# Shaping a minibinder for a bacterial nucleoside hydrolase

We begin with a 94-residue helical minibinder that rests its third and fourth helices against our target, a bacterial inosine-uridine nucleoside N-ribohydrolase.

The target: MFILKRQDVEISSIQHPKRDQKVPILSYQGQTFRLIQVFSAGQEEDARSFWRDLTDNQGKACVLLEEPERYSVWGKVRLDQLGIELPAQEGGAVSAVFTQACLLMLQAMYIDIEDLMGTKQATSFERDLANVLQQWRFPQTESPTAIKQLLTVNPLNSLHTPTWQESLLNVLLQELHRLGKAYFGKSAFVDRILDALQDLPQGERSRFLEWLNHSPTGKLWS

The starting design: QEFLFKAALAFLEKQIEKLKDSPDYKEFIRSYNRLVYYYENGEFGKFLLLFEDLSEEIREGLKDPSEFDKEYQKILKFFFRLLRRRRKLRRERR

Predicted starting complex, target first:
Amino acid sequence: MFILKRQDVEISSIQHPKRDQKVPILSYQGQTFRLIQVFSAGQEEDARSFWRDLTDNQGKACVLLEEPERYSVWGKVRLDQLGIELPAQEGGAVSAVFTQACLLMLQAMYIDIEDLMGTKQATSFERDLANVLQQWRFPQTESPTAIKQLLTVNPLNSLHTPTWQESLLNVLLQELHRLGKAYFGKSAFVDRILDALQDLPQGERSRFLEWLNHSPTGKLWS
Amino acid sequence: QEFLFKAALAFLEKQIEKLKDSPDYKEFIRSYNRLVYYYENGEFGKFLLLFEDLSEEIREGLKDPSEFDKEYQKILKFFFRLLRRRRKLRRERR
Repeated sequence: MFILKRQDVEISSIQHPKRDQKVPILSYQGQTFRLIQVFSAGQEEDARSFWRDLTDNQGKACVLLEEPERYSVWGKVRLDQLGIELPAQEGGAVSAVFTQACLLMLQAMYIDIEDLMGTKQATSFERDLANVLQQWRFPQTESPTAIKQLLTVNPLNSLHTPTWQESLLNVLLQELHRLGKAYFGKSAFVDRILDALQDLPQGERSRFLEWLNHSPTGKLWS
Repeated sequence: QEFLFKAALAFLEKQIEKLKDSPDYKEFIRSYNRLVYYYENGEFGKFLLLFEDLSEEIREGLKDPSEFDKEYQKILKFFFRLLRRRRKLRRERR
């Protein structure tokens, strides 16, 4: 009941009742769950400990979803209360800075793939990225044009840069690391991609790195 | 820039000599010769990716990688600077 496989659930999206965005939901046995946290395939014990803490120590109805590439923890919600129960992780100035940092890292990876491996591999990466963004219903990623803009428009100079919730940023950083391993293998891509953050002002870069180091994905990017 | 690639090759040659008794020594030499080929033919992307891959394989064979890590990080820092410049140029063309 509490530890599930992908075949046991349905993952979909719904329109947020109070914001112009779609959010991922998990359906299991007529119950609805919202995404709380994602962990990499190598973080099984961290994911299980996080899930146990929510259920055993905080009394929350949560499920752990086990997948070959990741673990995710989902918390029960009522559909008629989604506007109340979708927490204030949504969009502040801090989330905008973190989104800009993640887009700099994303664009560095895309540019490096094209530069080091060629256009065919960069097109493949763009396709892989599109699948991730659509699966998790990232706002402002509904078209190939929107995805191309995420890969090519300088996030520091655009008023159209999205602001994504911290839970989605953790998903993005997790998936970006997985894709980095798939394309670059054993190369030192983590340090190379983090080096792209030199484009951020020092205060914003420091704040992002502090947040990253305290997040579930920080171990992947250290 | 030419000195950076030569420094990377000299670094790896030195590290591979420490592993003469490794069962993987022949493969290290073969990969090193492929790096020389990429350098001579101006294949920057292939050079960098193989350099990093071979460096990790060599590191795994060393008993004490501390000096390797210090020298390797110095070389990577210069490659990171080169990659930042190349990203800037590619952004300007888009």

Binder helix 3 gathers Phe44, Leu48 and Leu49 around the target's Leu116, while helix 4 offers arginines to the target's Asp112, Asp115 and Asp195. Throughout, residues numbered above 100 are the target's, and the rest are the binder's.

Nothing here comes from an experiment; every structure and outcome is computed. Each trial mutates the best design so far, which we call the template.

## 1. Phenylalanine 80 to tryptophan

Phe80, on helix 4, lies against Asp191, Arg192 and Asp195. Mutating it to tryptophan is a predicted loss for binding. The larger ring gives up Asp195, and Glu52 loses its salt bridge to Arg192, so the extra bulk probably fits poorly.

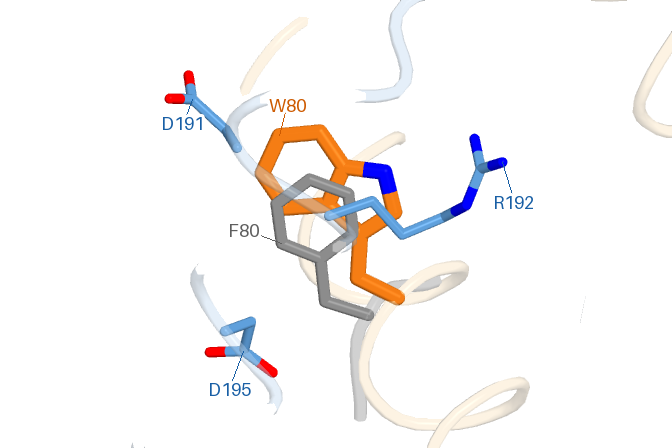
Phenylalanine 80 (gray) to tryptophan (orange), with the target's Asp191, Arg192 and Asp195 in blue. Dashes in these pictures mark polar contacts in a single prediction; the text counts only contacts that most of the models share.

## 2. Leucine 49 to glutamine

Over on helix 3, Leu49 touches Leu116. The modeled complex suggests that glutamine here greatly loosens binding compared with the template. The binder no longer settles into a reliable position, perhaps because a polar amide disrupts the hydrophobic cluster.

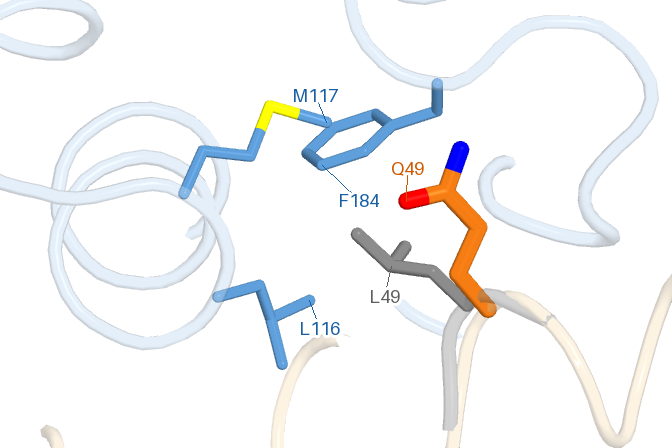
Leucine 49 to glutamine, with the target's Leu116, Met117 and Phe184.

## 3. Leucine 48 to valine

Its neighbor Leu48 also leans on Leu116. In the valine variant, predicted binding is stronger than in the template, so we carry Val48 forward.

Valine keeps Leu116, while Glu56 gains a hydrogen bond to the Ala188 backbone and Glu57 reaches Lys186. A shorter hydrophobic side chain may let the whole helix sit more snugly.

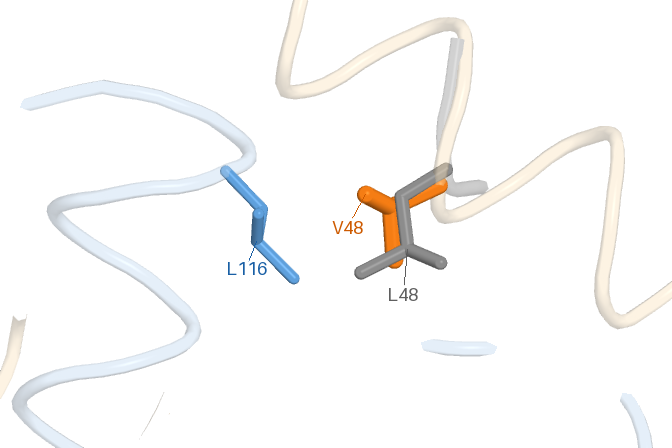
Leucine 48 to valine, beside the target's Leu116.

## 4. Phenylalanine 44 to tyrosine

Phe44 is another partner of Leu116, and tyrosine adds just a hydroxyl. The change seems to hurt predicted binding badly. Tyr44 makes no lasting contact, and although Arg84 picks up Gln198, Val48 loses Leu116 and Leu49 loses Phe184. The hydroxyl is probably hard to accommodate in this nonpolar patch.

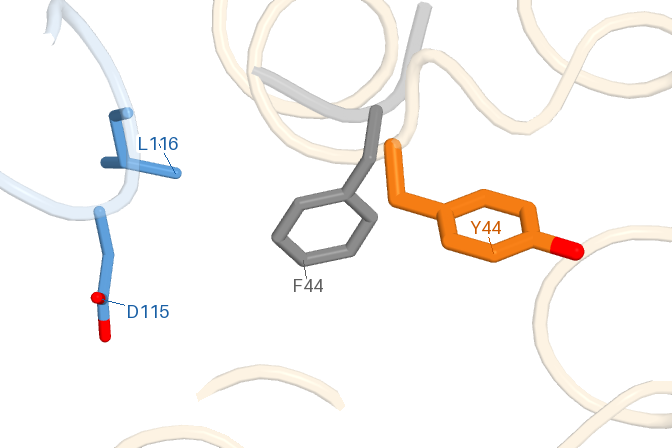
Phenylalanine 44 to tyrosine, with the target's Asp115 and Leu116.

## 5. Arginine 87 to tyrosine

Arg87, on helix 4, lies along Ala108 and Ile111, pairs with Asp112, and hydrogen-bonds to the backbone of Arg192 despite their like charges. Tyrosine here is a large predicted loss. No dependable arrangement emerges, plausibly because a neutral ring cannot replace arginine's charge and flexible reach.

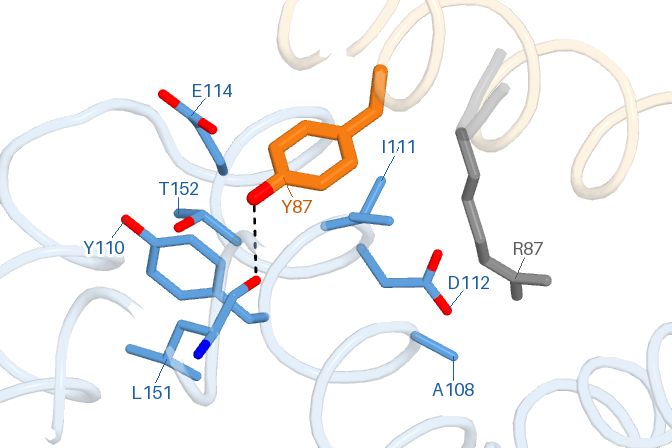
Arginine 87 to tyrosine, with target residues including Ala108, Ile111 and Asp112.

## 6. Leucine 83 to methionine and arginine 91 to methionine

Both sit on helix 4. Leu83 touches Arg192, while Arg91 touches Ile111, hydrogen-bonds to Gln107 and forms a salt bridge with Asp199. The model suggests that the two methionines together loosen binding sharply.

Met83 adds Asp112 and Leu116, but Met91 keeps only Ile111, and helix 3 loses contacts with Phe184 and Arg192. This trial alone cannot tell us which mutation is responsible.

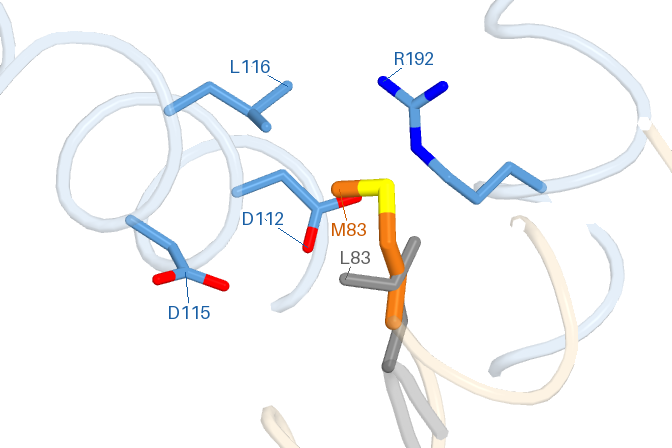
Leucine 83 to methionine, with the target's Asp112, Asp115, Leu116 and Arg192.

## 7. Arginine 94 to asparagine

At the binder's tail, Arg94 pairs with Glu114 and rests on Thr152. In the asparagine variant, computed binding is far weaker than in the template. Asn94 only grazes Thr152, and distant Glu56 and Glu57 lose contacts too. The long, charged side chain may help hold the binder's orientation.

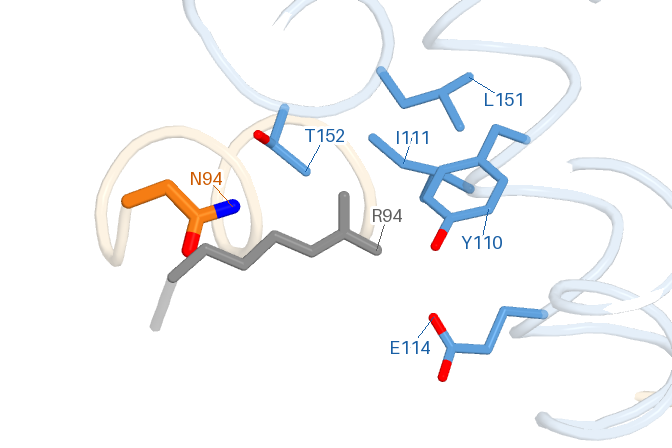
Arginine 94 to asparagine, with target residues including Glu114 and Thr152.

## 8. Phenylalanine 80 to proline

We return to Phe80, still lying across Asp191, Arg192 and Asp195. In the prediction, proline seems to hurt severely. The binder cannot be placed with confidence. Proline removes both the ring and a backbone hydrogen-bond donor, so it may distort helix 4.

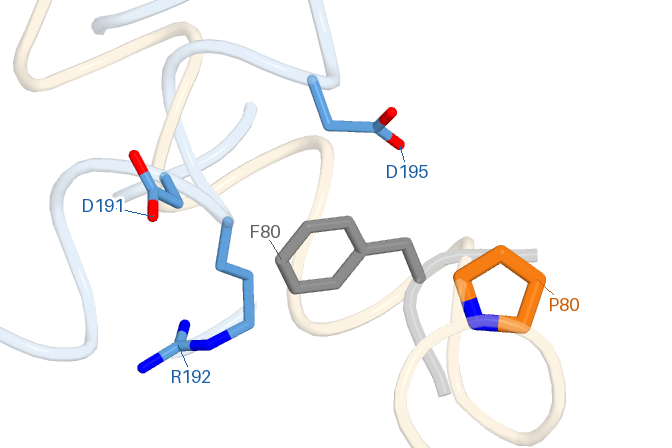
Phenylalanine 80 to proline, overlaid on the template's pose, with the target's Asp191, Arg192 and Asp195.

## 9. Leucine 83 to methionine

Now Leu83, which touches Arg192, changes alone. Methionine is a predicted gain for binding and joins the template. It extends to Asp112 and Leu116, and Arg84 gains Gln198. A longer, flexible side chain likely fills this space better. That points to the Arg91 mutation, alone or in combination, as the problem in trial 6.

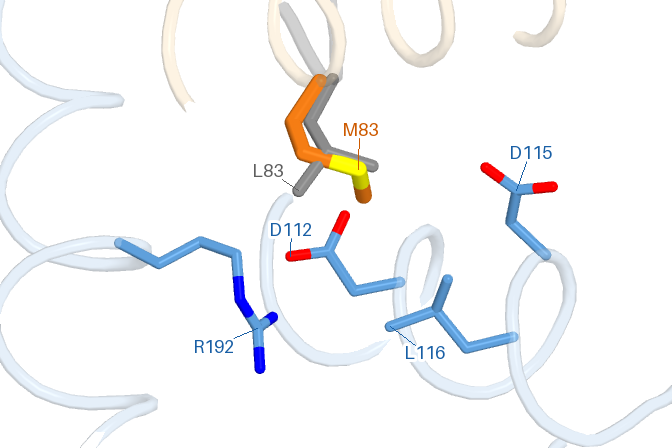
Leucine 83 to methionine, among the target's Asp112, Asp115, Leu116 and Arg192.

## 10. Glutamate 52 to tryptophan

Glu52, on helix 3, touches Ala188 and pairs with Arg192. The modeled complex suggests that tryptophan leaves binding about the same, and the template stands. Trp52 lies against Leu116 and Arg192, while Glu56 and Glu57 let go of Lys186. New packing may roughly offset what is lost, including the salt bridge.

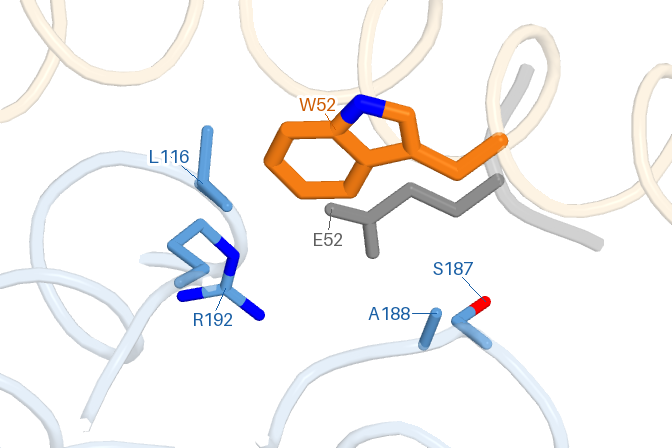
Glutamate 52 to tryptophan, with the target's Leu116, Ser187, Ala188 and Arg192.

## 11. Arginine 84 to tyrosine

Arg84, on helix 4, forms a salt bridge with Asp195 and touches Gln198. In the tyrosine variant, binding is expected to be much weaker than in the template. Tyr84 keeps Gln198 and hydrogen-bonds to Asp199, but leaves Asp195, and helix 3's contacts shift. On this acidic stretch, a hydrogen bond appears to be a poor trade for a positive charge.

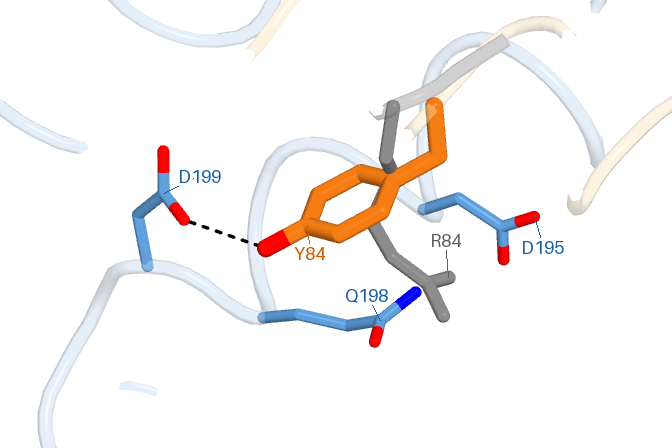
Arginine 84 to tyrosine, with the target's Asp195, Gln198 and Asp199.

## 12. Arginine 86 to glutamine

Nearby, Arg86 pairs with Asp115. The change to glutamine seems to hurt modeled binding greatly. We get no trustworthy complex to inspect, but a shorter, neutral amide presumably cannot stand in for that salt bridge.

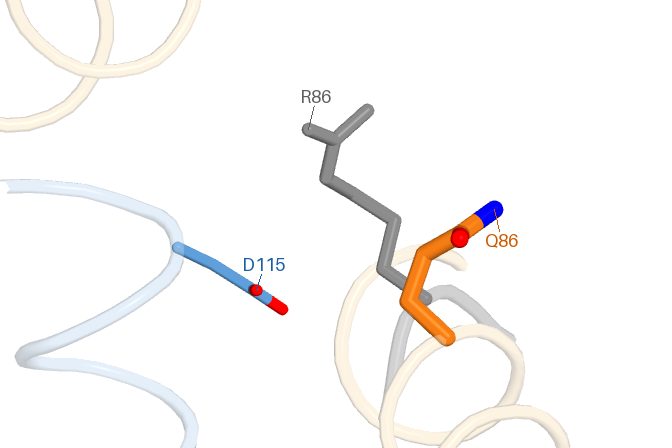
Arginine 86 to glutamine, with the target's Asp115.

## 13. Glutamate 52 to aspartate

This time Glu52, the partner of Ala188 and Arg192, keeps its charge and becomes a carbon shorter. Aspartate is a predicted loss for binding.

Asp52 retains the salt bridge and hydrogen-bonds to Ser187 and the Ala188 backbone, while Glu56 and Glu57 lose contacts. Tryptophan sheds those same contacts without a penalty, so they don't fully explain this result.

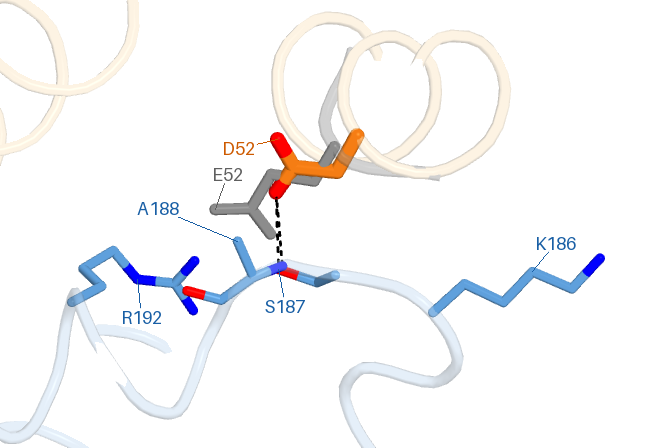
Glutamate 52 to aspartate, with the target's Lys186, Ser187, Ala188 and Arg192.

## 14. Phenylalanine 80 to asparagine and lysine 88 to histidine

Phe80 covers Asp191, Arg192 and Asp195, whereas Lys88, on the same helix, has no regular target partner. The model suggests that these mutations loosen binding considerably. Asn80 holds only Arg192, and His88 just brushes Asp199. Losing the ring is the likelier cause, though the two effects aren't separated.

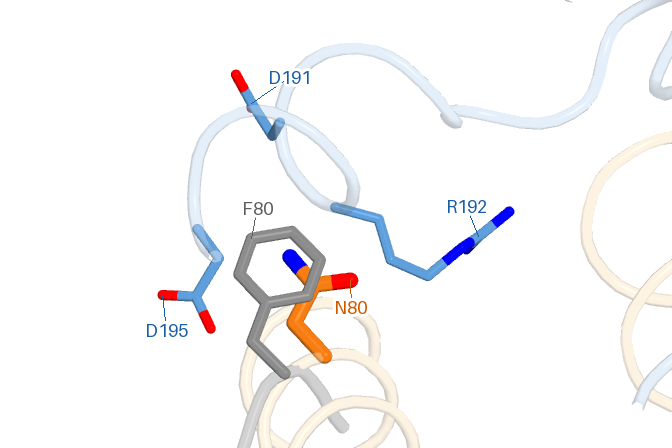
Phenylalanine 80 to asparagine, with the target's Asp191, Arg192 and Asp195.

## 15. Lysine 46 to isoleucine

Lys46, on helix 3, only skims Leu116. In the isoleucine variant, predicted binding is far weaker than in the template. Ile46 skims Leu116 in the same way, and distant Arg91 loses Ile111. The contacts don't explain so large a drop.

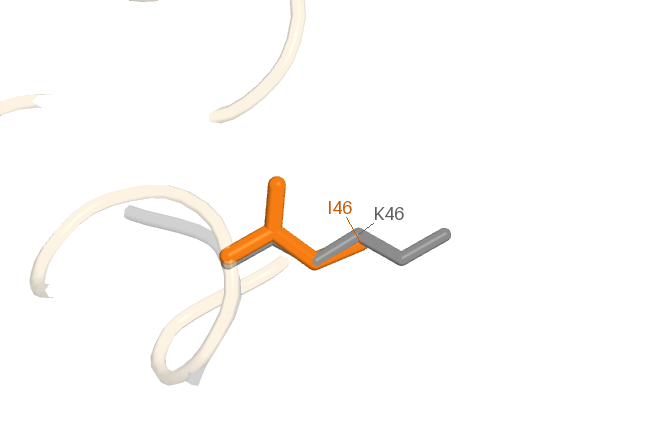
Lysine 46 to isoleucine, with no target residue near enough to draw.

## 16. Alanine 8 to methionine and arginine 90 to lysine

Ala8, on helix 1, makes no consistent target contact. Arg90, on helix 4, rests on Ile111 and forms salt bridges with Glu114 and Asp115. The double change seems to help predicted binding, and both mutations enter the template.

Met8 finds no steady partner either, and Lys90 touches Ile111 and Asp115 without the salt bridges. These contacts don't account for the gain, and we can't credit either mutation alone.

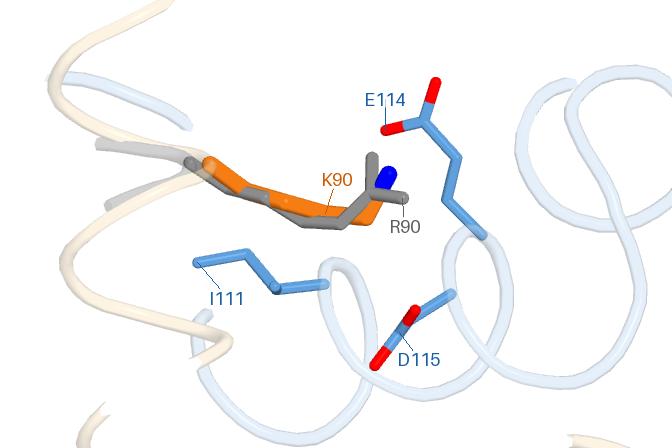
Arginine 90 to lysine, with the target's Ile111, Glu114 and Asp115.

## 17. Leucine 49 to glutamine

In this template, Leu49 touches both Leu116 and Phe184. Glutamine is again a large predicted loss. Gln49 stays against Leu116 and hydrogen-bonds to its backbone, but loses Phe184. Together with trial 2, this suggests the site needs a nonpolar side chain.

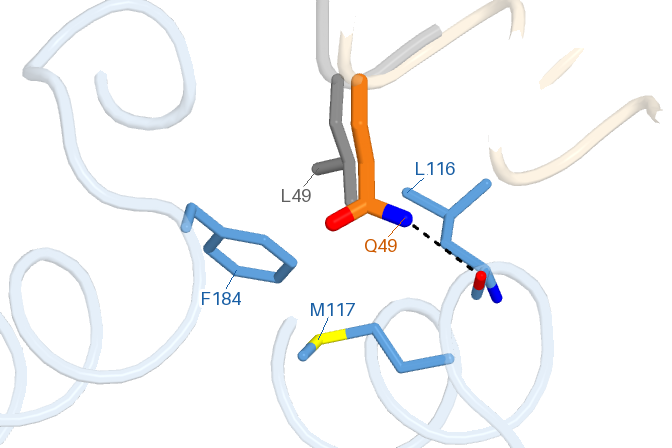
Leucine 49 to glutamine, beside the target's Leu116, Met117 and Phe184.

## What this target wants

The best design carries Met8, Val48, Met83 and Lys90. It has a confidently modeled interface and is predicted to bind far better than the start.

Its sequence: QEFLFKAMLAFLEKQIEKLKDSPDYKEFIRSYNRLVYYYENGEFGKFVLLFEDLSEEIREGLKDPSEFDKEYQKILKFFFRLMRRRRKLKRERR

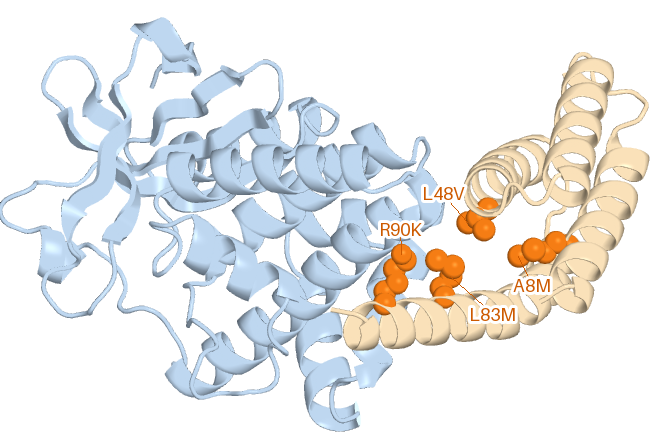
The final complex, with the target pale blue, the binder pale orange and the mutated side chains as orange spheres.

Around the target's Leu116, the predictions favor a close hydrophobic fit: phenylalanine at binder position 44, the smaller valine at 48, leucine at 49 and flexible methionine at 83. Against the helix bearing Arg192, they prefer Phe80 to every replacement tried.

Facing the target's acidic residues, they favor arginine at 84, 86, 87 and 94, and probably at 91. Position 90 accepts lysine, at least alongside Met8, and position 52 accepts glutamate or tryptophan.

They argue against polar groups at 44 and 49, proline at 80, aspartate at 52 and neutral replacements for those arginines. They also favor keeping Lys46 over isoleucine, even though it hardly meets the target.